Mutating a nanobody against an RNase P protein

The starting design is a 117-residue nanobody modelled against the ribonuclease P protein component from Mangrovibacterium. All structures and binding outcomes here are computed predictions, not measurements.

Target: MGEFCLSKSDRLHSKKLIGELFEQGESFFVFPLKVVFLKASFDDGKAVKAAFSVSKRNFKRAVKRNYLKRLMREAYRLNRPALSSFLDERGEQLSVMFIYAAKELRDYQTVEKGMLKALDKLKLMLGDPE

Starting design: EVQLVESGGGLVQTGGSLRLSCTASGSIPNLRWIGWYRQVPGTQYELVAGITSRGRIAYEDSVKGRFTISRDNAKNTLYLQMNSLKPEDTGMYYCAGDQAFDLDVSWGQGTQVTVSS

Modelled complex:
């Protein structure tokens, strides 16, 4: 239960950290998700803090954006332990934002497949030297 | 919004090679991410290869060792060298990327790659 929880401390809330993420972070796209990430330092010992967003250009109705955010959060929540363990073993911490960047609504299965691939690519990119 | 134009697709036999090119309207080093994606009709886009602004590279497992992504900043062009092509590599290949602070991904029009047996 604990390792699959997505608590308040697992979420990226700081405007400063979100700003740094967008200004200094790297990104990639794995359908339907755009991922922006930046190594960070947190006082509370968490390995990852995550935020979730939906492109307003593609989804002008908040109901649709909130639906897509819920899908992304659930897919992340269920699959995040591998990324957290990877970072803990390396003594590293990460700020990440998952952005739904596809133009059409997609179902949970599509979002989860994208999330799994995105989490795998994150580990690969963080494992390589800059 | 960055504009991306692909070229270099075509028909080749199994074992052959192609080099895809993607020219951007904005500077490629200013893109946070740029990469190659492929799609067979009725399927989802598959990431083939991509480069981040800091030079981090990712490849799809099925193309690793056969395909090489690179960029030429002077020509503002992203390349995909595709060697040892297989029928499974057939599809429409797209260049896609993004800039900082943009929530969207910019896509090219695509270039067809067909690998015959």

Numbering runs sequentially along each chain rather than following an antibody scheme. The nanobody sits against the target strand that carries S27, F28 and F29. Its CDR1 touches that strand and the neighbouring helix at F22, CDR2 faces E26 and the target's C-terminal end, and CDR3 stretches from F22 past K34 to the loop around R57. Framework residues Y37 and W107 cover the target's F29, while Q44 and Y45 cover its F31. Each candidate is compared with the best so far, the working design.

1. Under R32Q and V105Y, predicted affinity goes down sharply. R32 in CDR1 normally hydrogen-bonds to the backbone of the target's F22 and G25, and V105 in CDR3 packs against its F29 and K34. The candidate has no reliable pose, and this pairing cannot separate the two effects. Neither mutation is kept.

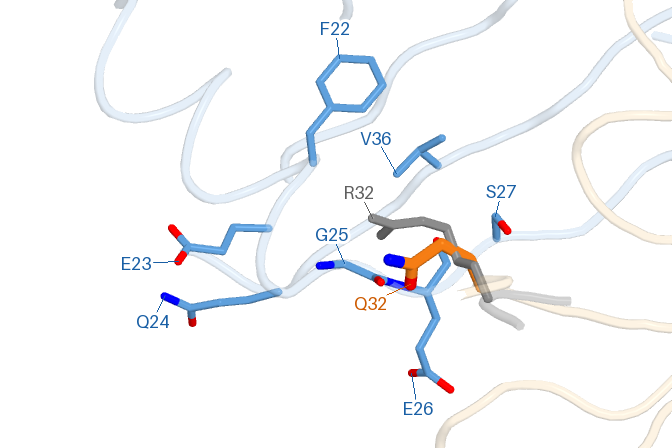
R32Q near target F22, G25 and S27, with the variant laid onto the earlier pose, the old side chain gray, the new one orange and target residues blue. Each close-up shows one of several predicted models, with close polar atoms joined by dashes; the text counts only contacts that most of the models share.

2. If you make R56K and V105A, modelled binding falls steeply, and both are discarded. R56 in CDR2 forms salt bridges with the target's E26 and E130 and hydrogen-bonds to its backbone at M125 and D128. Lysine may not span that network, and alanine offers the target's F29 less surface, but without a dependable pose either could be responsible.

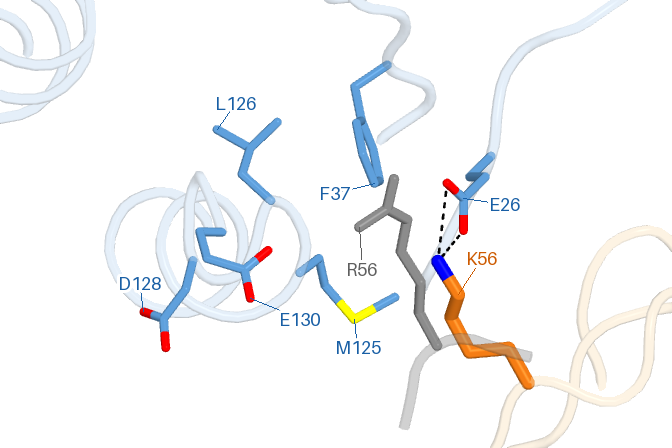
R56K with target E26, M125, D128 and E130.

3. Assuming the binder acquires T52A and F101I, the complex is expected to be less stable. Alanine removes the CDR2 hydroxyl that bonds to the target's E26, while isoleucine replaces a CDR3 ring resting on its F22 and E23. The new pose is uncertain, and the pair is dropped.

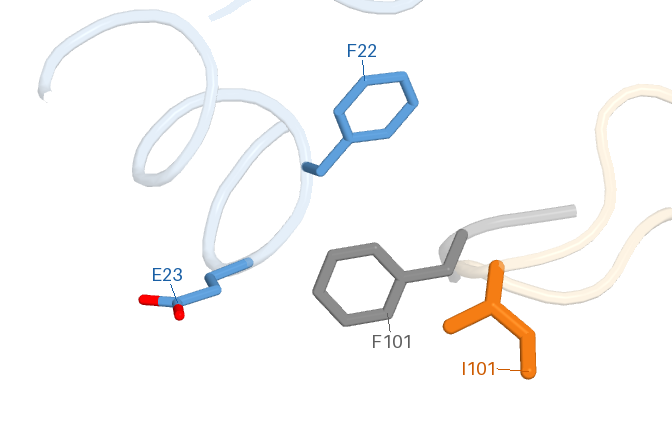
F101I beside target F22 and E23.

4. Should D104N be made, recognition is predicted to improve. This CDR3 position still hydrogen-bonds to the target's S55 and N58 and packs on R57, although the salt bridge to R57 goes, as does the bond from binder R32 to target G25. A neutral amide may be cheaper to shield from water than a carboxylate, but the contacts alone don't explain the gain. D104N enters the working design.

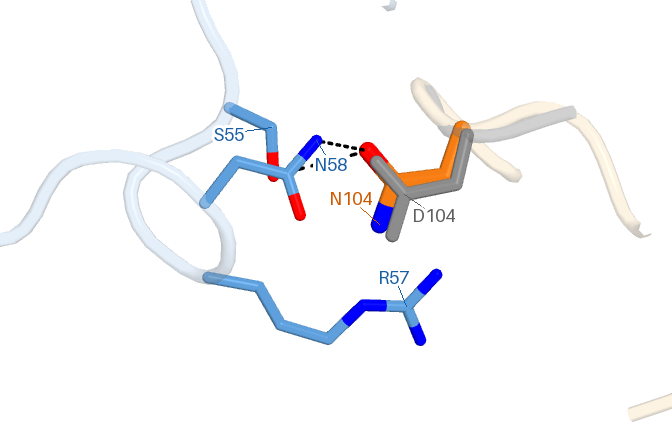
D104N with target S55, R57 and N58.

5. Variant R32K has far lower predicted affinity than the working design. Arginine here bonds to the backbone of the target's F22 and lies against F22, E26 and S27. Lysine keeps the charge yet yields no trustworthy pose, suggesting that charge alone is insufficient. R32 stays.

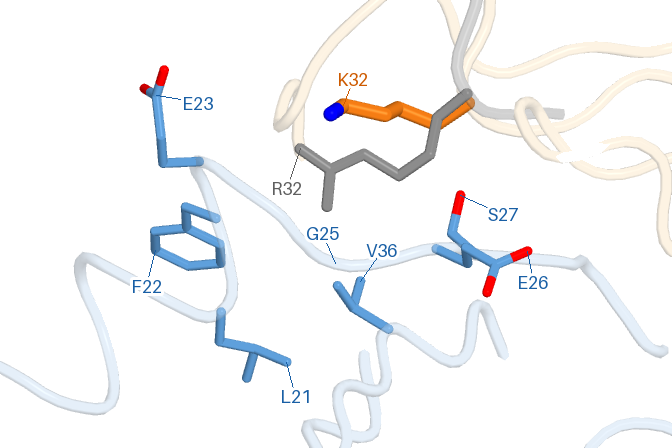
R32K among target F22, E26 and S27.

6. For R32Q alone, the prediction is a large drop in affinity. Glutamine can donate hydrogen bonds, but it is shorter and may not reach the target's F22 backbone. The model finds no convincing placement, so this mutation could by itself account for the first candidate's result. It is set aside.

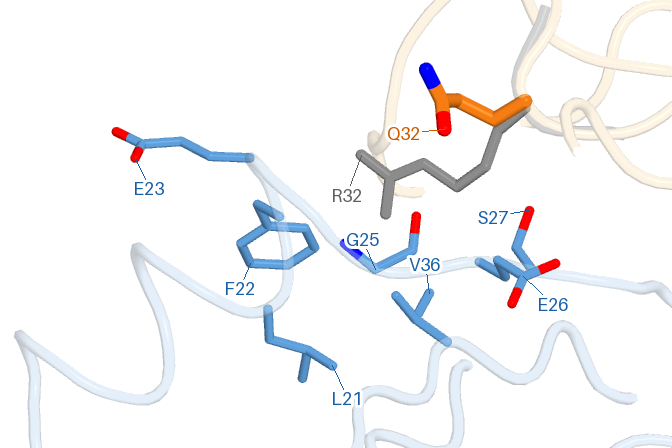
R32Q with target F22, G25, E26 and S27.

7. Under R32Y, computed affinity plunges, and the pose is again unresolved. A rigid ring probably cannot follow arginine's path along the target's F22 and S27 while also bonding to the backbone. The working design is unchanged.

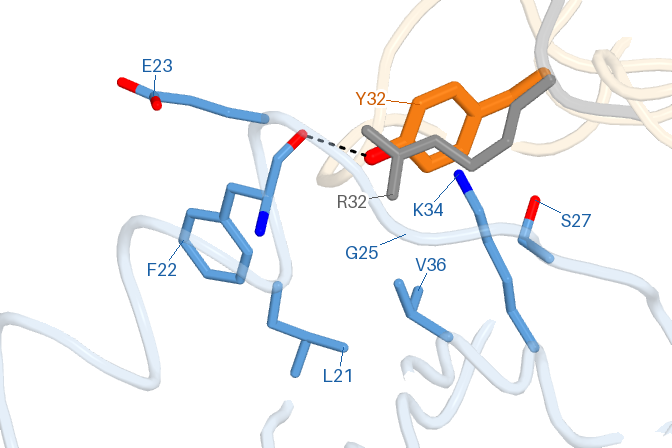
R32Y near target F22, S27 and K34.

8. If you make N104G, predicted binding goes down. Glycine makes a backbone hydrogen bond to the target's K34 but gives up the bonds to S55 and N58 and the packing on R57. Binder R32 also loses touch with target E26. The target's loop seems to favor a polar side chain, and N104 remains.

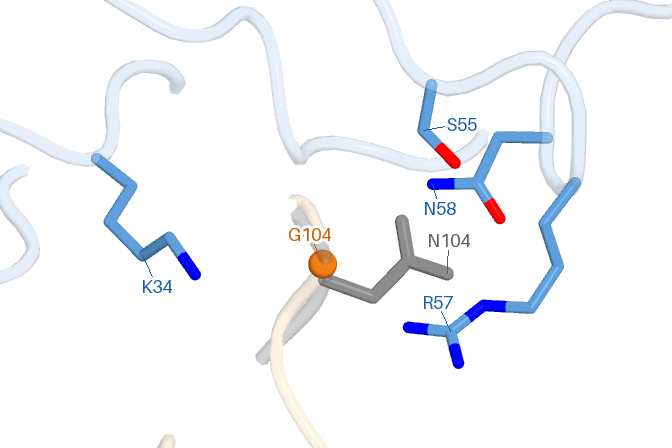
N104G with target K34, S55, R57 and N58.

9. Assuming Y59N and D102P are introduced, the modelled complex is much less stable, with no settled pose. Y59 in CDR2 only grazes the target's K121, whereas D102 in CDR3 bonds through its backbone to K34. Proline could distort that loop, though the effects are not separated. Neither carries forward.

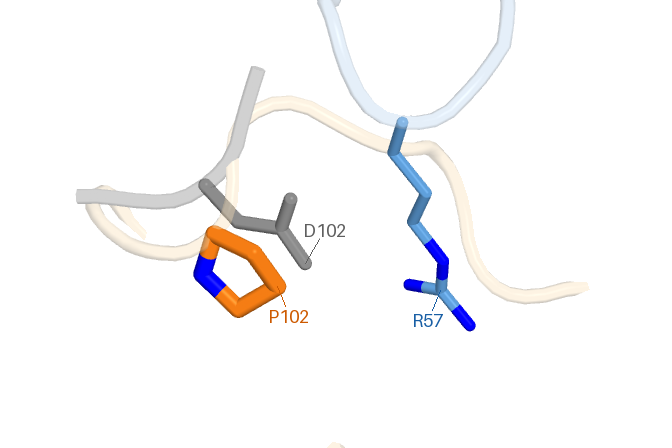
D102P next to target R57.

10. Should R54L and D98G be made, predicted recognition deteriorates badly. R54 in CDR2 pairs with the target's E26 and bonds to its Q24 backbone, while D98 in CDR3 pairs with K34 and bonds to S27. The replacements can form neither salt bridge, a plausible reason why no firm pose emerges. Both are left behind.

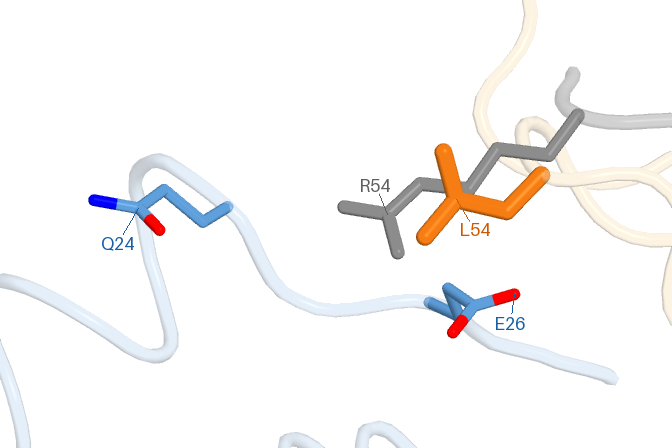
R54L with target Q24 and E26.

11. The R32L and V105Q variant shows much lower computed affinity and is not retained. Leucine cannot make arginine's hydrogen bond to the target's F22, and glutamine puts a polar group where valine meets the target's F29 ring. Either might explain why the binder cannot be placed reliably.

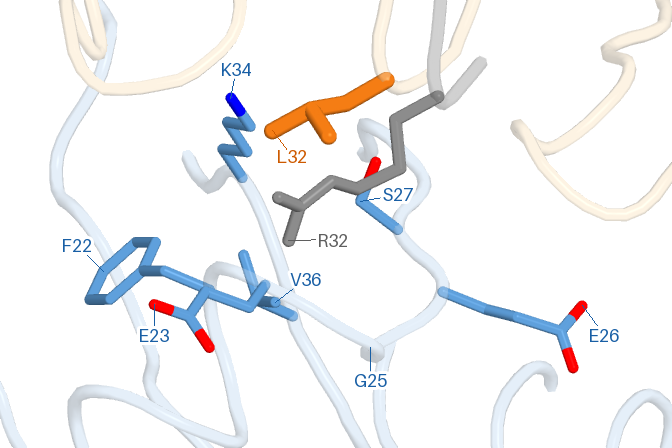
R32L among target F22, E26, S27 and V36.

12. D102G comes back with a steep fall in predicted affinity and no credible pose. The aspartate's contact is a backbone bond to the target's K34, which glycine could also make, so contacts don't explain this. Perhaps the side chain helps shape CDR3 or suits the positive surface nearby. D102 stays.

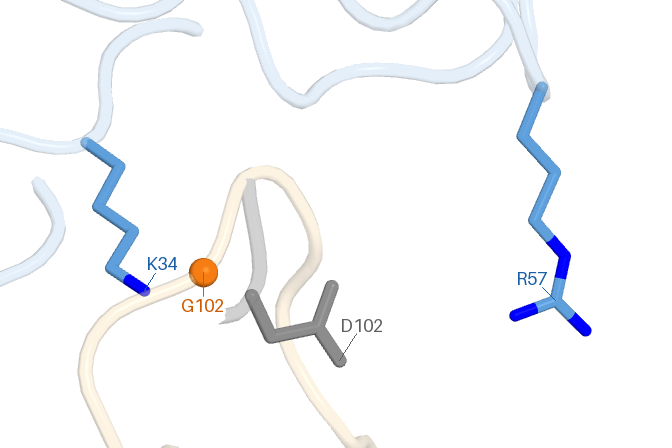
D102G with target K34 and R57.

13. Under D98S, modelled affinity drops heavily. Serine is short and neutral, so it cannot reproduce the salt bridge to the target's K34 and may miss S27 too. The pose becomes indeterminate, suggesting that this carboxylate anchors CDR3. The working design keeps D98.

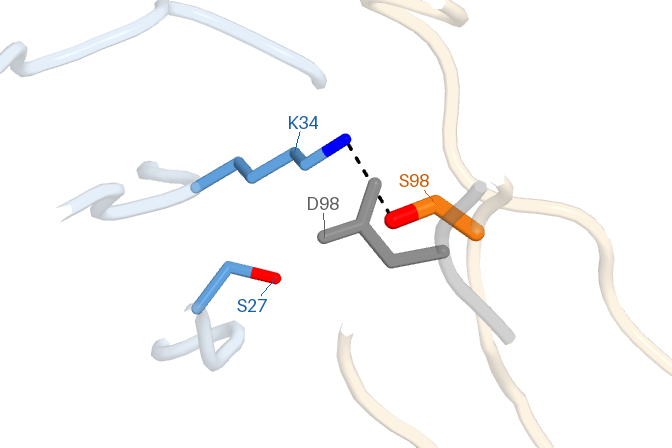
D98S beside target S27 and K34.

14. If you make D102W, expected binding weakens greatly, and the mutation is dropped. No dependable pose shows whether the backbone bond to the target's K34 survives. Since tiny glycine and bulky tryptophan both fare poorly, losing aspartate itself is the likelier common cause.

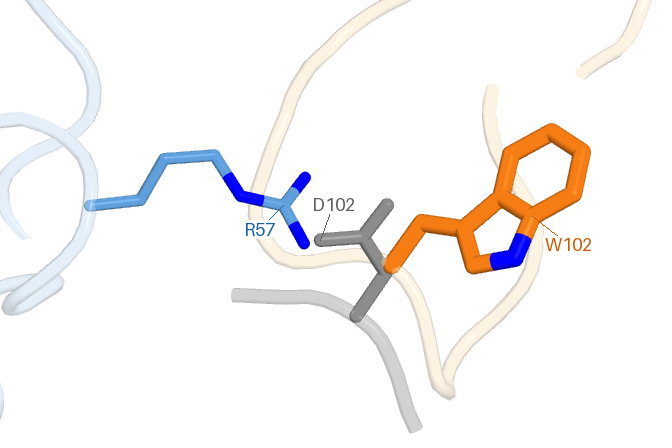
D102W near target R57.

15. Assuming the binder acquires T52L and F101Y, the complex is predicted to be more stable. T52 by now only brushes the target's E26 and S27, and leucine makes no lasting contact, while tyrosine preserves the ring packing on F22 and E23. Binder R32 and W33 gain bonds to the target backbone at G25 and S27, though some packing on E26 and M125 is lost and R32 nears the like-charged K34. The benefit may be indirect and can't be assigned to either mutation. Both are kept.

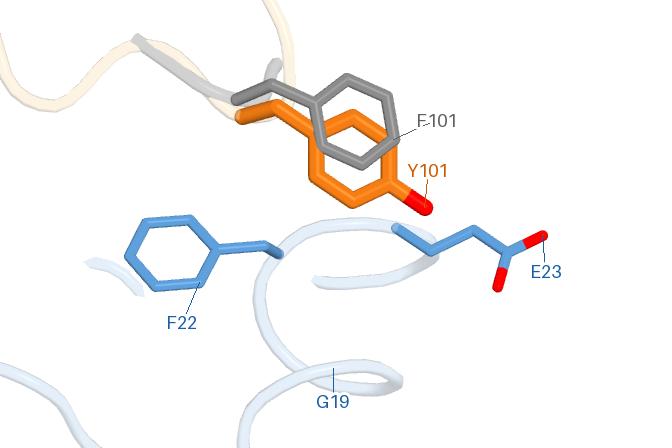
F101Y with target G19, F22 and E23.

16. Should A100R be made, modelled recognition improves. Alanine in CDR3 scarcely reaches the target's F22, but arginine packs on E23 and bonds to the backbone of E23 and G25. Carbonyls exposed at the end of a helix are natural partners for arginine, which probably explains the gain. Binder L103 also adds a backbone bond to target K34. A100R joins the working design.

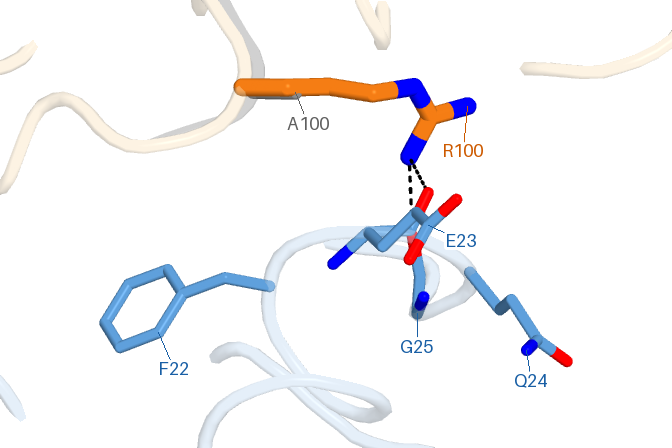
A100R with target F22, E23, Q24 and G25.

17. The variant with L52S and A58L has higher predicted affinity. Neither old CDR2 residue holds a steady contact. Now serine bonds to the target's E26, and leucine nestles against F28, K121, L124 and M125, a largely hydrophobic patch between strand and helix. Binder W33 regains target M125, while CDR1 loses hydrogen bonds to G25 and S27. Either mutation could contribute, and both are kept.

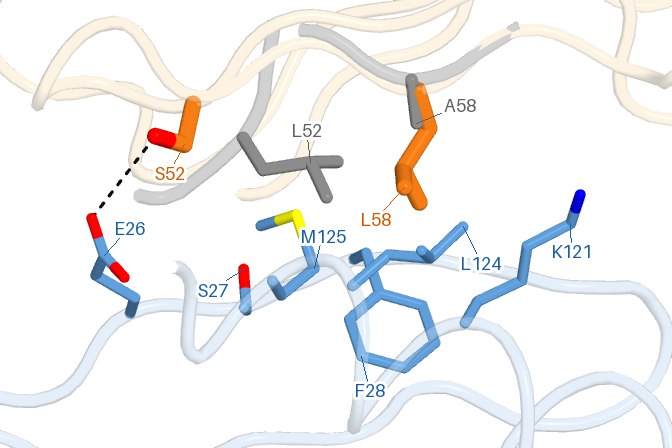
A58L and L52S with target E26, F28, K121, L124 and M125, with the old binder laid onto the new pose.

This last candidate is the best overall, with a confidently modelled interface and far stronger predicted binding than the start. It carries T52S, A58L, A100R, F101Y and D104N.

Final design: EVQLVESGGGLVQTGGSLRLSCTASGSIPNLRWIGWYRQVPGTQYELVAGISSRGRILYEDSVKGRFTISRDNAKNTLYLQMNSLKPEDTGMYYCAGDQRYDLNVSWGQGTQVTVSS

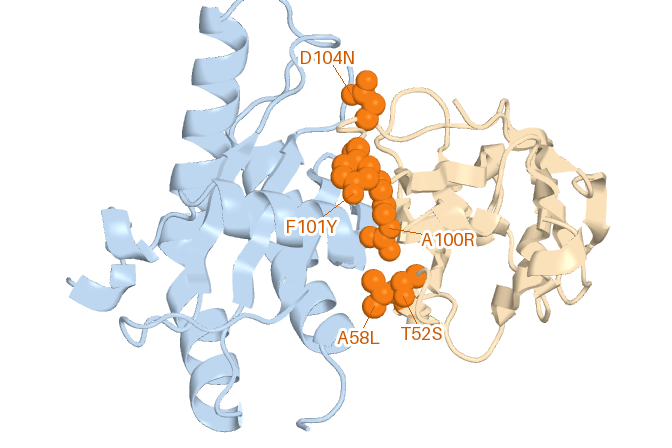
The final complex, with the target pale blue, the binder pale orange and side chains that differ from the start as orange spheres.

The predictions favor arginine at binder positions 32 and 100, around the end of the target's F22 helix, and an aromatic ring at 101. Facing the target's positive K34 and R57, they favor aspartate at 98 and 102, but neutral asparagine at 104 beside N58. Leucine suits position 58 against the target's F28 and M125, and serine suits 52 by E26, although these two are only tried together. Binder W33, Y37, Y45, L103 and W107 supply further packing, but none is varied.

The changes to avoid are replacing R32, even with lysine, removing either aspartate, and stripping the side chain from 104. Keeping R54, R56, Y59 and V105 is prudent, though the evidence there comes only from paired mutations.